Target, Peptidase C51 domain-containing protein: MYVARWWASPGEYKPWPEELIFFFEEAGTEIVPTLAEAKKTLATLGSGAFVGGGIRHWCGIFACHVLHYAGVDVSWTLHGGRMKGKSGYQIQYVPGDRNIRPGDVAVVPKAHHHFVVTAIDYDNNQLESVDGNTTGQYIRQRDKKIRYSWKDGPDYASRNIYGYYRVLV

Starting binder: MSRVERRLEERRGELLRLFKVYLDVSLIYEQTVLSDPDLTEEEKREILERLAEAQREAEEQPRRNVRIILRRIEEEAEEERR

Co-folded model of the target and the binder:
């Protein structure tokens, strides 16, 4: 319990330009930011990365990076924004939020955002996640609901999980 | 303490905090393997060994990043002196 809440309390982790480039390279994406693009990205207050003259979200790429640290070889395809297994790992995409568990990569409609689930408590409708590409280009640990309702604000529908990737080890 | 050494010390602290999050996810995957009813004991051992090897390699990445970043900081300092 140790580490799971660290970033929510003392601060956030902002990658250096070289680290952002590495996340794309590690994920095996079709294009990779130049150093100038990575520096420009990390100077912005918004989200999304400048890559090849356009803007690409790096939340799914960061999810791949986290799984890589767990020893699971995955890649990210910028076209369509999807994760694939490598080195014999198979990935199942599951629509909805049923049976989602720690280690899954959840997807929400808002900005087609992907995050790694690190803890889940169904009885309290709570999950913990680690998210890349948050506002200001930070990596952040977050507390989220498994399911949001209208009482949680006007963006509730866009925050609800509409599917997840399950790595089959 | 030099400017480079100070930045390295700060970065090490940040990387250790980040690494602890990665450790949590690693433990999640180990438990997923151990609890899988469709795997034999030998298959579990083989998968865990593969995961552990990949994890050891991945844990060296913060050290590589720091070296790359420090080189860039030093190069920028040299350019400023010109």
């Amino acid at each position: 319990m140790y580490v799971a809440r660290w970033w929510a309390s003392p601060g956030e982790y902002k990658p250096w330009p070289e680290e952002l480039i590495f996340f794309f390279e590690e994920a095996g994406t079709e294009i990779v930011p130049t150093l100038a693009e990575a520096k420009k990205t990390l100077a912005t207050l918004g989200s999304g990365a400048f890559v090849g003259g356009g803007i690409r979200h790096w939340c799914g790429i960061f999810a791949c990076h986290v799984l890589h640290y767990a020893g699971v070889d995955v890649s990210w395809t910028l076209h369509g924004g999807r994760m694939k297994g490598k080195s014999g790992y198979q990935i199942q995409y599951v629509p909805g939020d049923r049976n989602i568990r720690p280690g899954d990569v959840a997807v929400v409609p808002k900005a087609h955002h992907h995050f790694v689930v690190t803890a889940i408590d169904y009885d309290n409708n709570q999950l913990e996640s680690v998210d890349g590409n948050t506002t200001g280009q930070y990596i952040r640990q977050r507390d989220k609901k498994i399911r949001y309702s209208w009482k949680d604000g006007p963006d509730y529908a866009s925050r609800n999980i509409y599917g997840y990737y399950r790595v089959l080890v | 303490m030099s400017r480079v050494e100070r930045r390295l010390e700060e970065r090490r602290g940040e990387l250790l905090r980040l690494f602890k999050v990665y450790l949590d996810v690693s433990l999640i995957y180990e438990q997923t393997v151990l609890s899988d009813p469709d795997l034999t004991e030998e298959e579990k051992r083989e998968i865990l060994e593969r995961l552990a090897e990949a994890q050891r390699e991945a844990e060296e990445q913060p050290r590589r990043n720091v070296r790359i970043i420090l080189r860039r900081i030093e190069e920028e300092a040299e350019e400023e002196r010109r």

All structures and effects on binding here are computed predictions, not measurements.

## Trial 1: Position 24

The starting binder is the first template, the design each trial alters and is compared with. Its Asp24, in helix 1, only grazes target Val3. What does p.Asp24Tyr do?

Result: The mutation is predicted to diminish binding greatly, and no reliable complex emerges. The ring may be too bulky for this site.

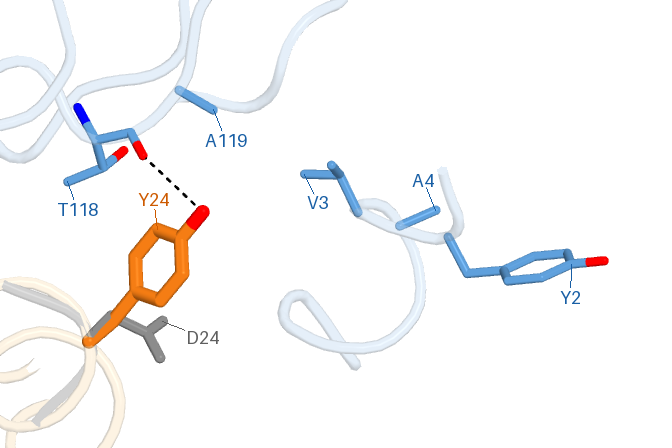
Binder p.Asp24Tyr, with the old side chain gray, the new one orange, and target residues including Val3 and Thr118 blue. Each close-up shows one of several predicted models, with close polar atoms joined by dashes; the description keeps to bonds found in a majority of the models.

## Trial 2: Position 55

In helix 2, binder Gln55 rests against target Ala70 and hydrogen-bonds to its backbone. How does p.Gln55Leu fare?

Result: This is a far poorer predicted binder, with no dependable placement on the target. Leucine's side chain cannot form the hydrogen bond, a likely cause.

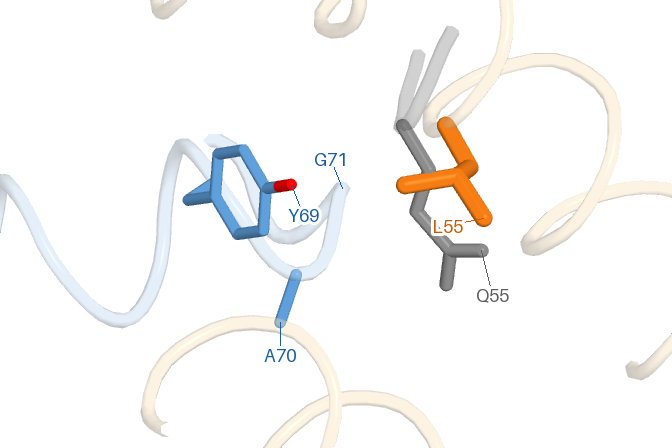
Binder p.Gln55Leu beside target Tyr69, Ala70 and Gly71.

## Trial 3: Position 32

Binder Thr32, in helix 1, brushes target Arg101. What follows from p.Thr32Asn?

Result: The modelled interface improves, and this variant becomes the template. Asn32 lies against target Arg101 and hydrogen-bonds to the backbone of Pro102. Its amide probably reaches a partner that threonine's hydroxyl cannot.

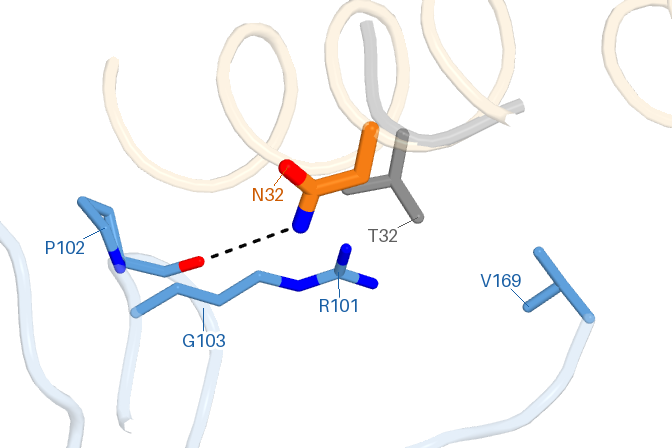
Binder p.Thr32Asn near target Arg101 and Pro102.

## Trial 4: Positions 28, 54, 55 and 73

Binder Ile28, in helix 1, contacts target Pro102 and Thr118. In helix 2, Ala54, Gln55 and Ile73 meet target Gly71, Ala70 and Trp16, respectively. What happens with p.Ile28Trp + p.Ala54Trp + p.Gln55Val + p.Ile73Tyr?

Result: The modelled interface deteriorates sharply, leaving no trustworthy arrangement. Crowding by the rings or loss of Gln55's hydrogen bond could be responsible.

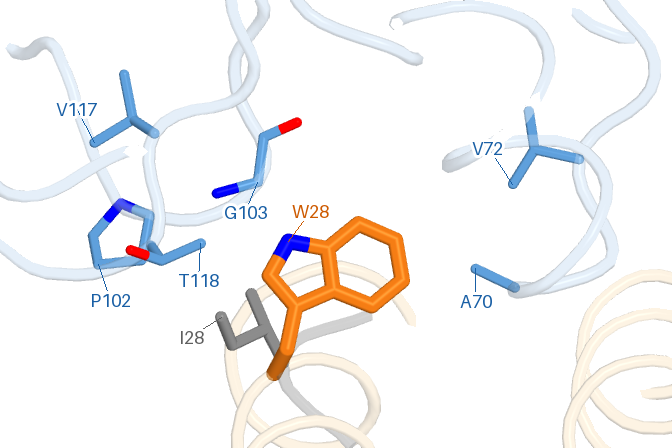
Binder p.Ile28Trp, overlaid on the earlier design's pose, near target Pro102 and Thr118.

## Trial 5: Position 47

Binder Ile47, in helix 2, touches target Val169. What is the effect of p.Ile47Arg?

Result: Predicted binding is essentially unchanged, so the template stays. Arg47 keeps the contact and hydrogen-bonds to the backbone of target Val169. Other contacts appear, while binder Ile73 loses target Trp16, so gains and losses may cancel.

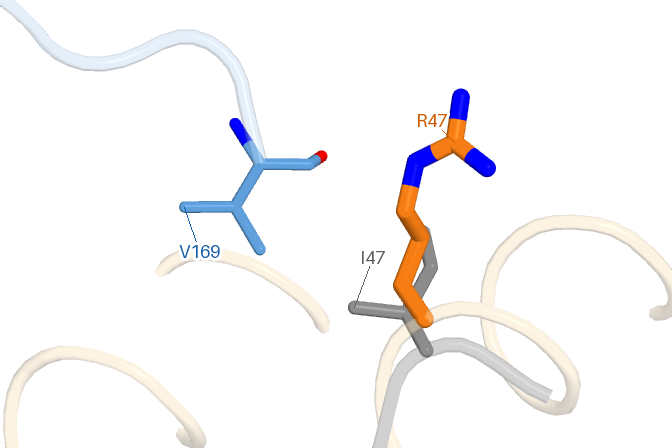
Binder p.Ile47Arg beside target Val169.

## Trial 6: Position 26

Binder Ser26, in helix 1, touches target Ala70 and hydrogen-bonds to the backbone of target Tyr69. What does p.Ser26Gln bring?

Result: It is predicted to boost binding and joins the template. Gln26 keeps both interactions and also leans on Tyr69, suggesting that the longer side chain adds useful packing.

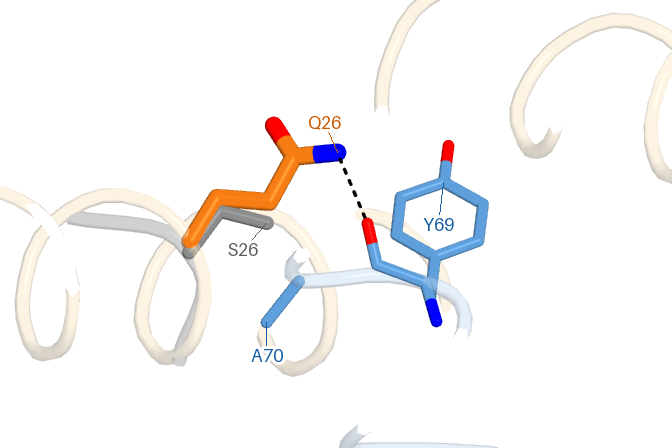
Binder p.Ser26Gln with target Tyr69 and Ala70.

## Trial 7: Positions 29, 40, 55 and 62

Binder Tyr29, in helix 1, sits among target Leu67, Ala70, Val72, Gly103 and Val167, hydrogen-bonding to the Gly103 backbone. In the binder's loop, Thr40 has no steady partner. Binder Gln55 bonds to target Ala70, and Pro62, also in helix 2, meets target Tyr69. How does p.Tyr29Leu + p.Thr40Ser + p.Gln55His + p.Pro62Ala compare?

Result: This is a better predicted binder and the new template. Leu29 contacts target Gly103 and Val167, while Ser40 stays free. His55 rests on target Tyr69 and hydrogen-bonds to its backbone. Binder Phe19 also gains Tyr69, Ala62 only skims it, and Gln26 lets go of it. Binder Arg50 loses its hydrogen bond to target Tyr89. Removing proline may steady the helix, but no single mutation can take the credit.

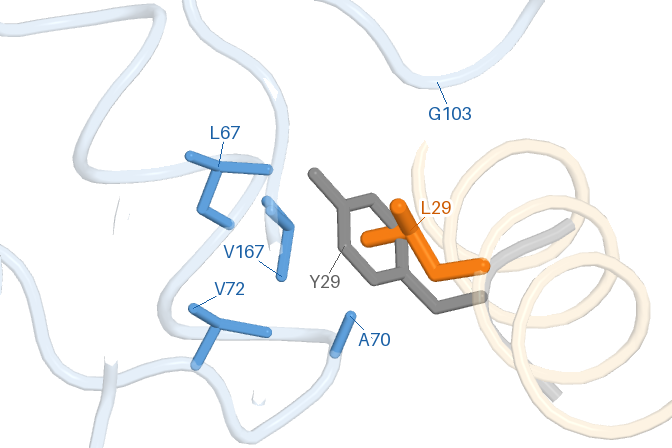
Binder p.Tyr29Leu among target Leu67, Val72, Gly103 and Val167.

## Trial 8: Positions 50, 51, 59 and 61

Along binder helix 2, Arg50 grazes target Gly88 and Tyr89, and Leu51 contacts target Gly71, Val72 and Tyr89. Binder Glu59 brushes target Tyr69, and Gln61 meets target Phe22. What comes of p.Arg50Tyr + p.Leu51Tyr + p.Glu59Val + p.Gln61Tyr?

Result: The set is predicted to diminish binding substantially. Tyr50 and Tyr51 both touch target Tyr89, and Tyr51 keeps target Val72 but not Gly71. Val59 meets target Tyr69, and Tyr61 adds a hydrogen bond to target Glu25. These contacts do not explain the decline.

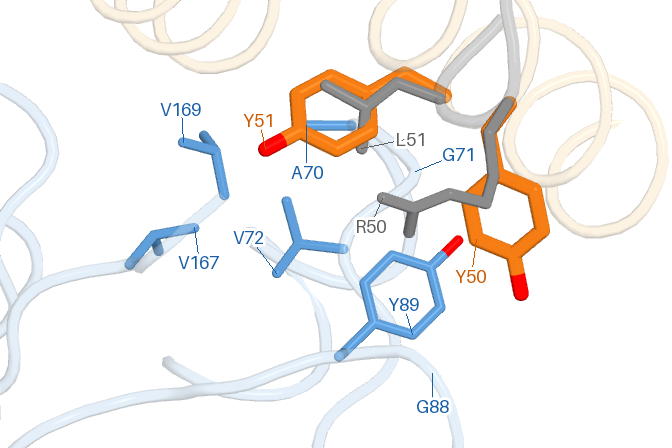
Binder p.Arg50Tyr + p.Leu51Tyr near target Gly71, Val72 and Tyr89.

## Trial 9: Position 29

Binder Leu29 lies against target Gly103 and Val167. What does p.Leu29Lys do?

Result: The modelled interface deteriorates severely. Lys29 touches the same residues, so the likely cost is burying a charge in nonpolar surroundings.

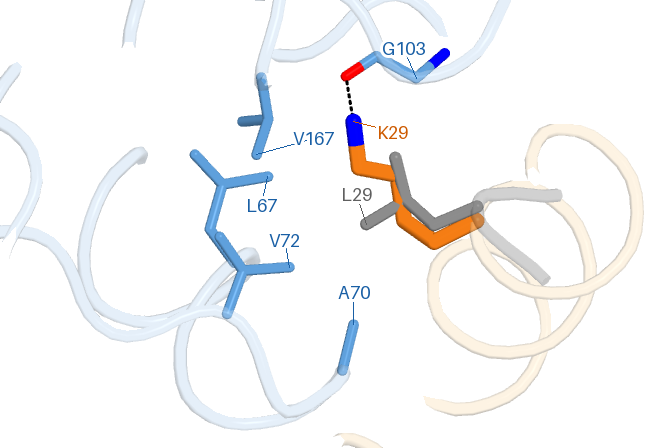
Binder p.Leu29Lys among target Leu67, Val72, Gly103 and Val167.

## Trial 10: Positions 15, 22, 26 and 47

In binder helix 1, Tyr22 contacts target Phe62, His65, Val66 and Tyr69, hydrogen-bonding to His65. Binder Leu15, Gln26 and Ile47 touch target Tyr13, Ala70 and Val169, respectively. How does p.Leu15Phe + p.Tyr22Met + p.Gln26Ile + p.Ile47Met fare?

Result: It is a much poorer predicted binder. The new residues keep most partners, though Met22 loses target Phe62 and the hydrogen bond. Binder Leu29 and Leu51 part from target Gly103 and Gly71, and binder His55 loses its backbone bond, suggesting that the fit is disturbed more widely.

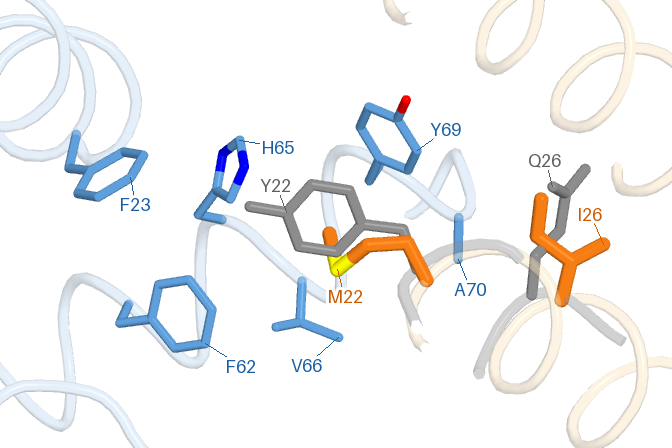
Binder p.Tyr22Met + p.Gln26Ile with target Phe62, His65, Tyr69 and Ala70.

## Trial 11: Position 47

Binder Ile47 still rests on target Val169. What happens with the shorter side chain of p.Ile47Val?

Result: Predicted binding holds about level, and the template keeps isoleucine. Val47 makes the same contact, so the extra carbon seems dispensable.

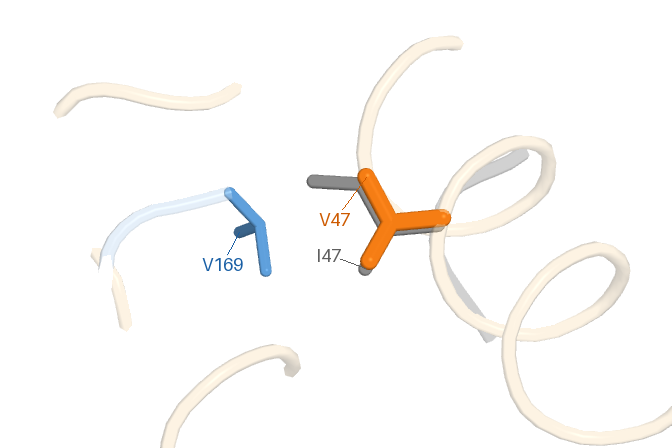
Binder p.Ile47Val beside target Val169.

## Trial 12: Positions 19, 24, 32 and 72

In binder helix 1, Phe19 touches target Tyr69, Asp24 now forms a salt bridge with target Arg5, and Asn32 engages target Arg101 and Pro102. In helix 2, Arg72 contacts target Trp16 and pairs with target Glu18. What follows from p.Phe19Ala + p.Asp24Glu + p.Asn32Ala + p.Arg72Ser?

Result: The modelled interface deteriorates greatly, and the binder shifts. Ala19 and Ser72 lack steady partners, while Glu24 and Ala32 merely graze target Gln141 and Arg101. The lost salt bridges, backbone bond and packing may all contribute.

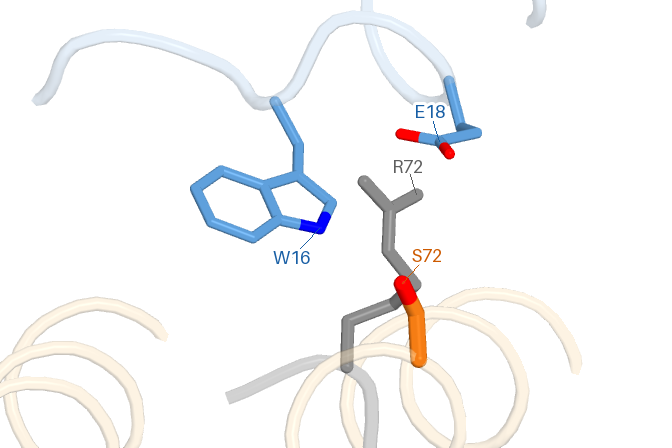
Binder p.Arg72Ser near target Trp16 and Glu18.

## Trial 13: Positions 17, 26, 59 and 65

In binder helix 1, Arg17 has no lasting target contact and Gln26 touches target Ala70. In helix 2, Glu59 and Asn65 skim target Tyr69 and Phe22. How does p.Arg17Asp + p.Gln26Leu + p.Glu59Ala + p.Asn65His compare?

Result: Together they are predicted to diminish binding. Asp17 and Ala59 have no steady partners, Leu26 keeps target Ala70, and His65 hydrogen-bonds to target Glu19 and Tyr69. Binder Arg64 gains a salt bridge to target Glu25, while Leu51 loses target Gly71. With so much gained, the contacts leave the outcome unexplained.

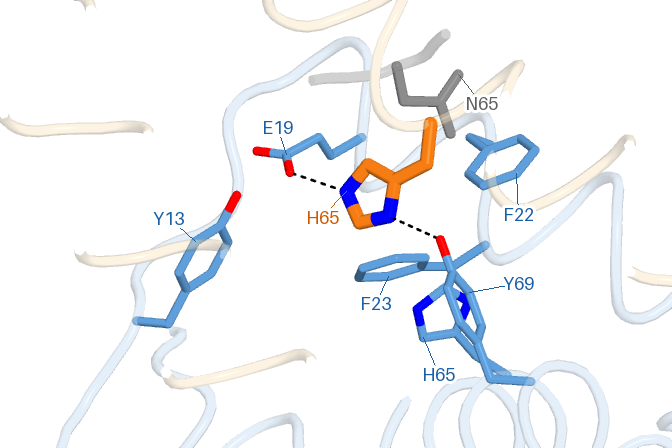
Binder p.Asn65His with target Glu19, Phe22 and Tyr69.

## Trial 14: Position 22

Binder Tyr22 hydrogen-bonds to target His65 amid target Phe62, Val66 and Tyr69. What does p.Tyr22Met do alone?

Result: The variant is a comparable predicted binder, and the template stands. Met22 retains target His65, Val66 and Tyr69 without the hydrogen bond, and binder Leu18 picks up target Phe62. Nonpolar packing seems sufficient here, and this mutation alone does not account for trial 10.

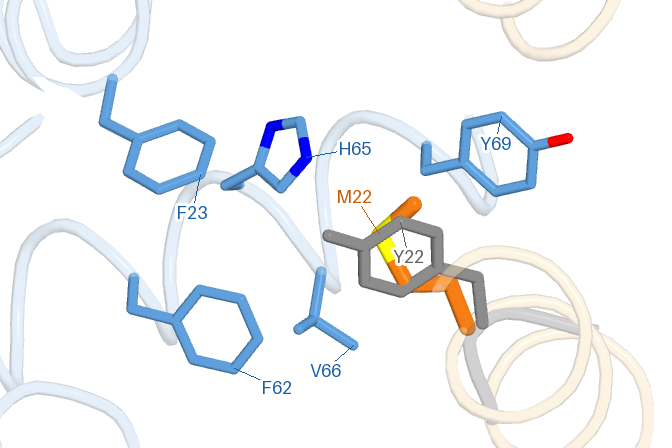
Binder p.Tyr22Met among target Phe62, His65, Val66 and Tyr69.

## Trial 15: Positions 20, 24, 32 and 59

Binder Lys20, in helix 1, has no steady partner. Binder Asp24 pairs with target Arg5, Asn32 bonds to the backbone of target Pro102, and Glu59 brushes target Tyr69. What comes of p.Lys20Gly + p.Asp24Tyr + p.Asn32Val + p.Glu59Leu?

Result: A far poorer predicted binder emerges, with no reliable docking position. Tyr24 is a suspect, given trial 1, though Val32 also lacks asparagine's hydrogen-bonding group.

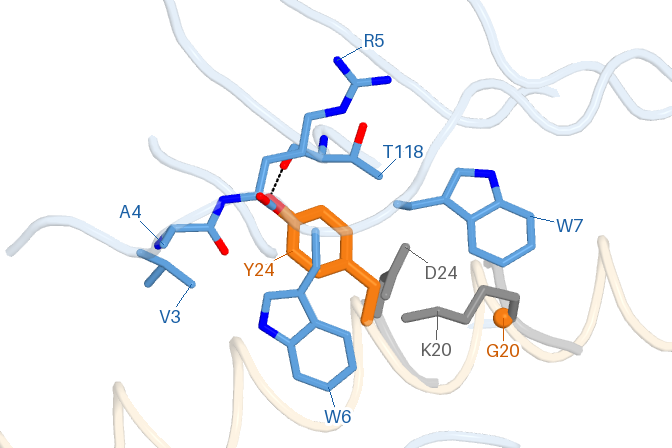
Binder p.Lys20Gly + p.Asp24Tyr near target Val3, Arg5 and Trp7.

## Trial 16: Position 55

Binder His55 lies against target Tyr69 and hydrogen-bonds to its backbone. What is the effect of p.His55Arg?

Result: The modelled interface deteriorates. Arg55 touches target Ala70 without a backbone bond, and binder Ala58 loses target Tyr69. As with leucine here, the missing hydrogen bond is a plausible cause.

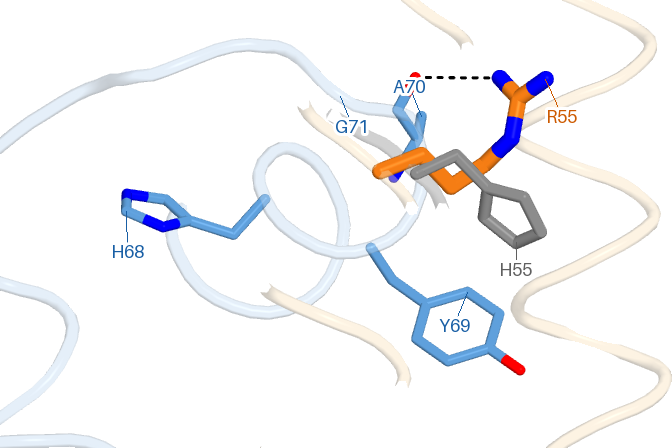
Binder p.His55Arg beside target Tyr69 and Ala70.

## Trial 17: Position 20

Binder Lys20 makes no persistent contact with the target. How does p.Lys20Gly fare by itself?

Result: Predicted binding hardly moves, and the template is retained. Gly20 is likewise unengaged, although binder Arg11 loses its salt bridge to target Glu19. The decline in trial 15 therefore probably involves the other mutations.

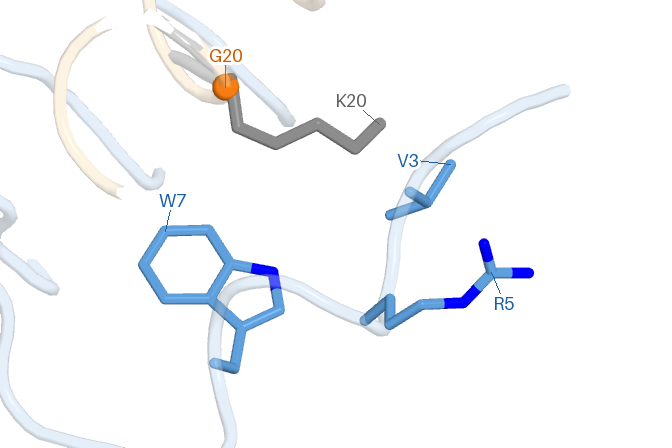
Binder p.Lys20Gly near target Val3, Arg5 and Trp7.

## Trial 18: Positions 17, 26, 29 and 62

On the binder, Arg17 is unengaged, Gln26 touches target Ala70, Leu29 meets target Gly103 and Val167, and Ala62 grazes target Tyr69. What happens with p.Arg17Pro + p.Gln26Ile + p.Leu29Val + p.Ala62Leu?

Result: The combination is predicted to diminish binding. Pro17 reaches target Trp7, Ile26 and Leu62 meet target Tyr69, and Val29 trades its partners for target Val72. Binder Tyr22 loses target Phe62 and Val66, and binder Val25 loses target Val116. Proline may distort helix 1, or valine may be too short, but neither is tested alone.

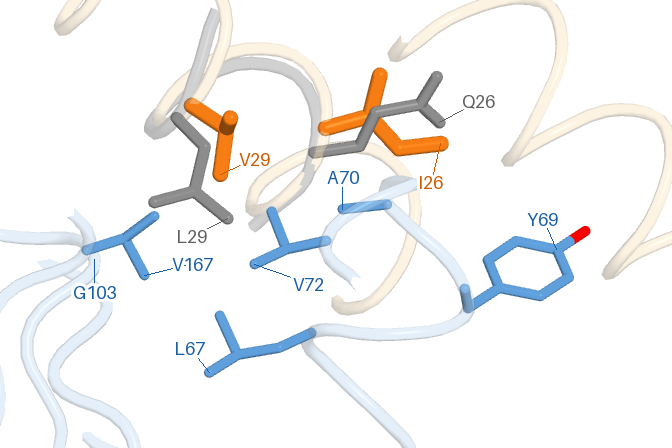
Binder p.Gln26Ile + p.Leu29Val with target Tyr69, Ala70, Val72 and Val167.

## What the target wants

The best design comes from trial 7 and is a far better predicted binder than the start. It carries p.Ser26Gln + p.Tyr29Leu + p.Thr32Asn + p.Thr40Ser + p.Gln55His + p.Pro62Ala.

Final binder: MSRVERRLEERRGELLRLFKVYLDVQLILEQNVLSDPDLSEEEKREILERLAEAHREAEEQARRNVRIILRRIEEEAEEERR

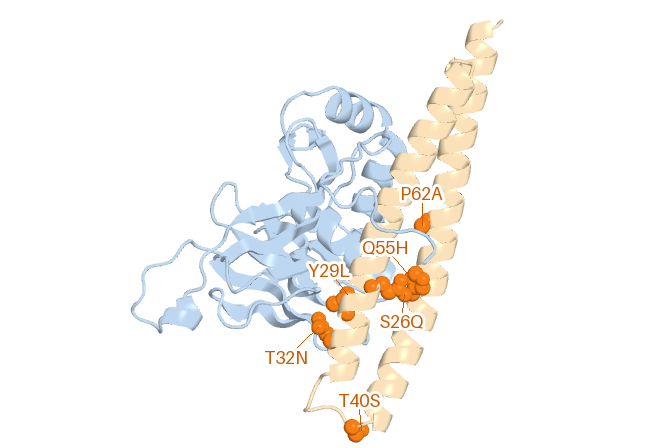
The final complex, with the target pale blue, the binder pale orange, and side chains that differ from the start as orange spheres.

The predictions favor nonpolar packing supported by hydrogen bonds to the target's backbone. In binder helix 1, Tyr22, Val25, Ile28 and Leu29 cover a surface that includes target Val66, Pro102 and Val167. Position 22 also accepts methionine, while position 29 suits an uncharged, hydrophobic side chain. Glutamine is preferred to serine at 26. Binder Asn32 and His55 supply polar groups that reach the backbone of target Pro102 and Tyr69.

Binder Asp24 and Arg72 complement the charges of target Arg5 and Glu18, and binder Leu15, Leu18, Ile69 and Ile73 cover target Tyr13 and Trp16, though the separate worth of these contacts is untested. Binder positions 20 and 47 tolerate the single mutations tried.

The predictions argue against tyrosine at 24, lysine at 29, and leucine or arginine at 55. They also disfavor the sets that add several bulky rings or strip away polar contacts, and extra contacts alone do not ensure a better predicted binder.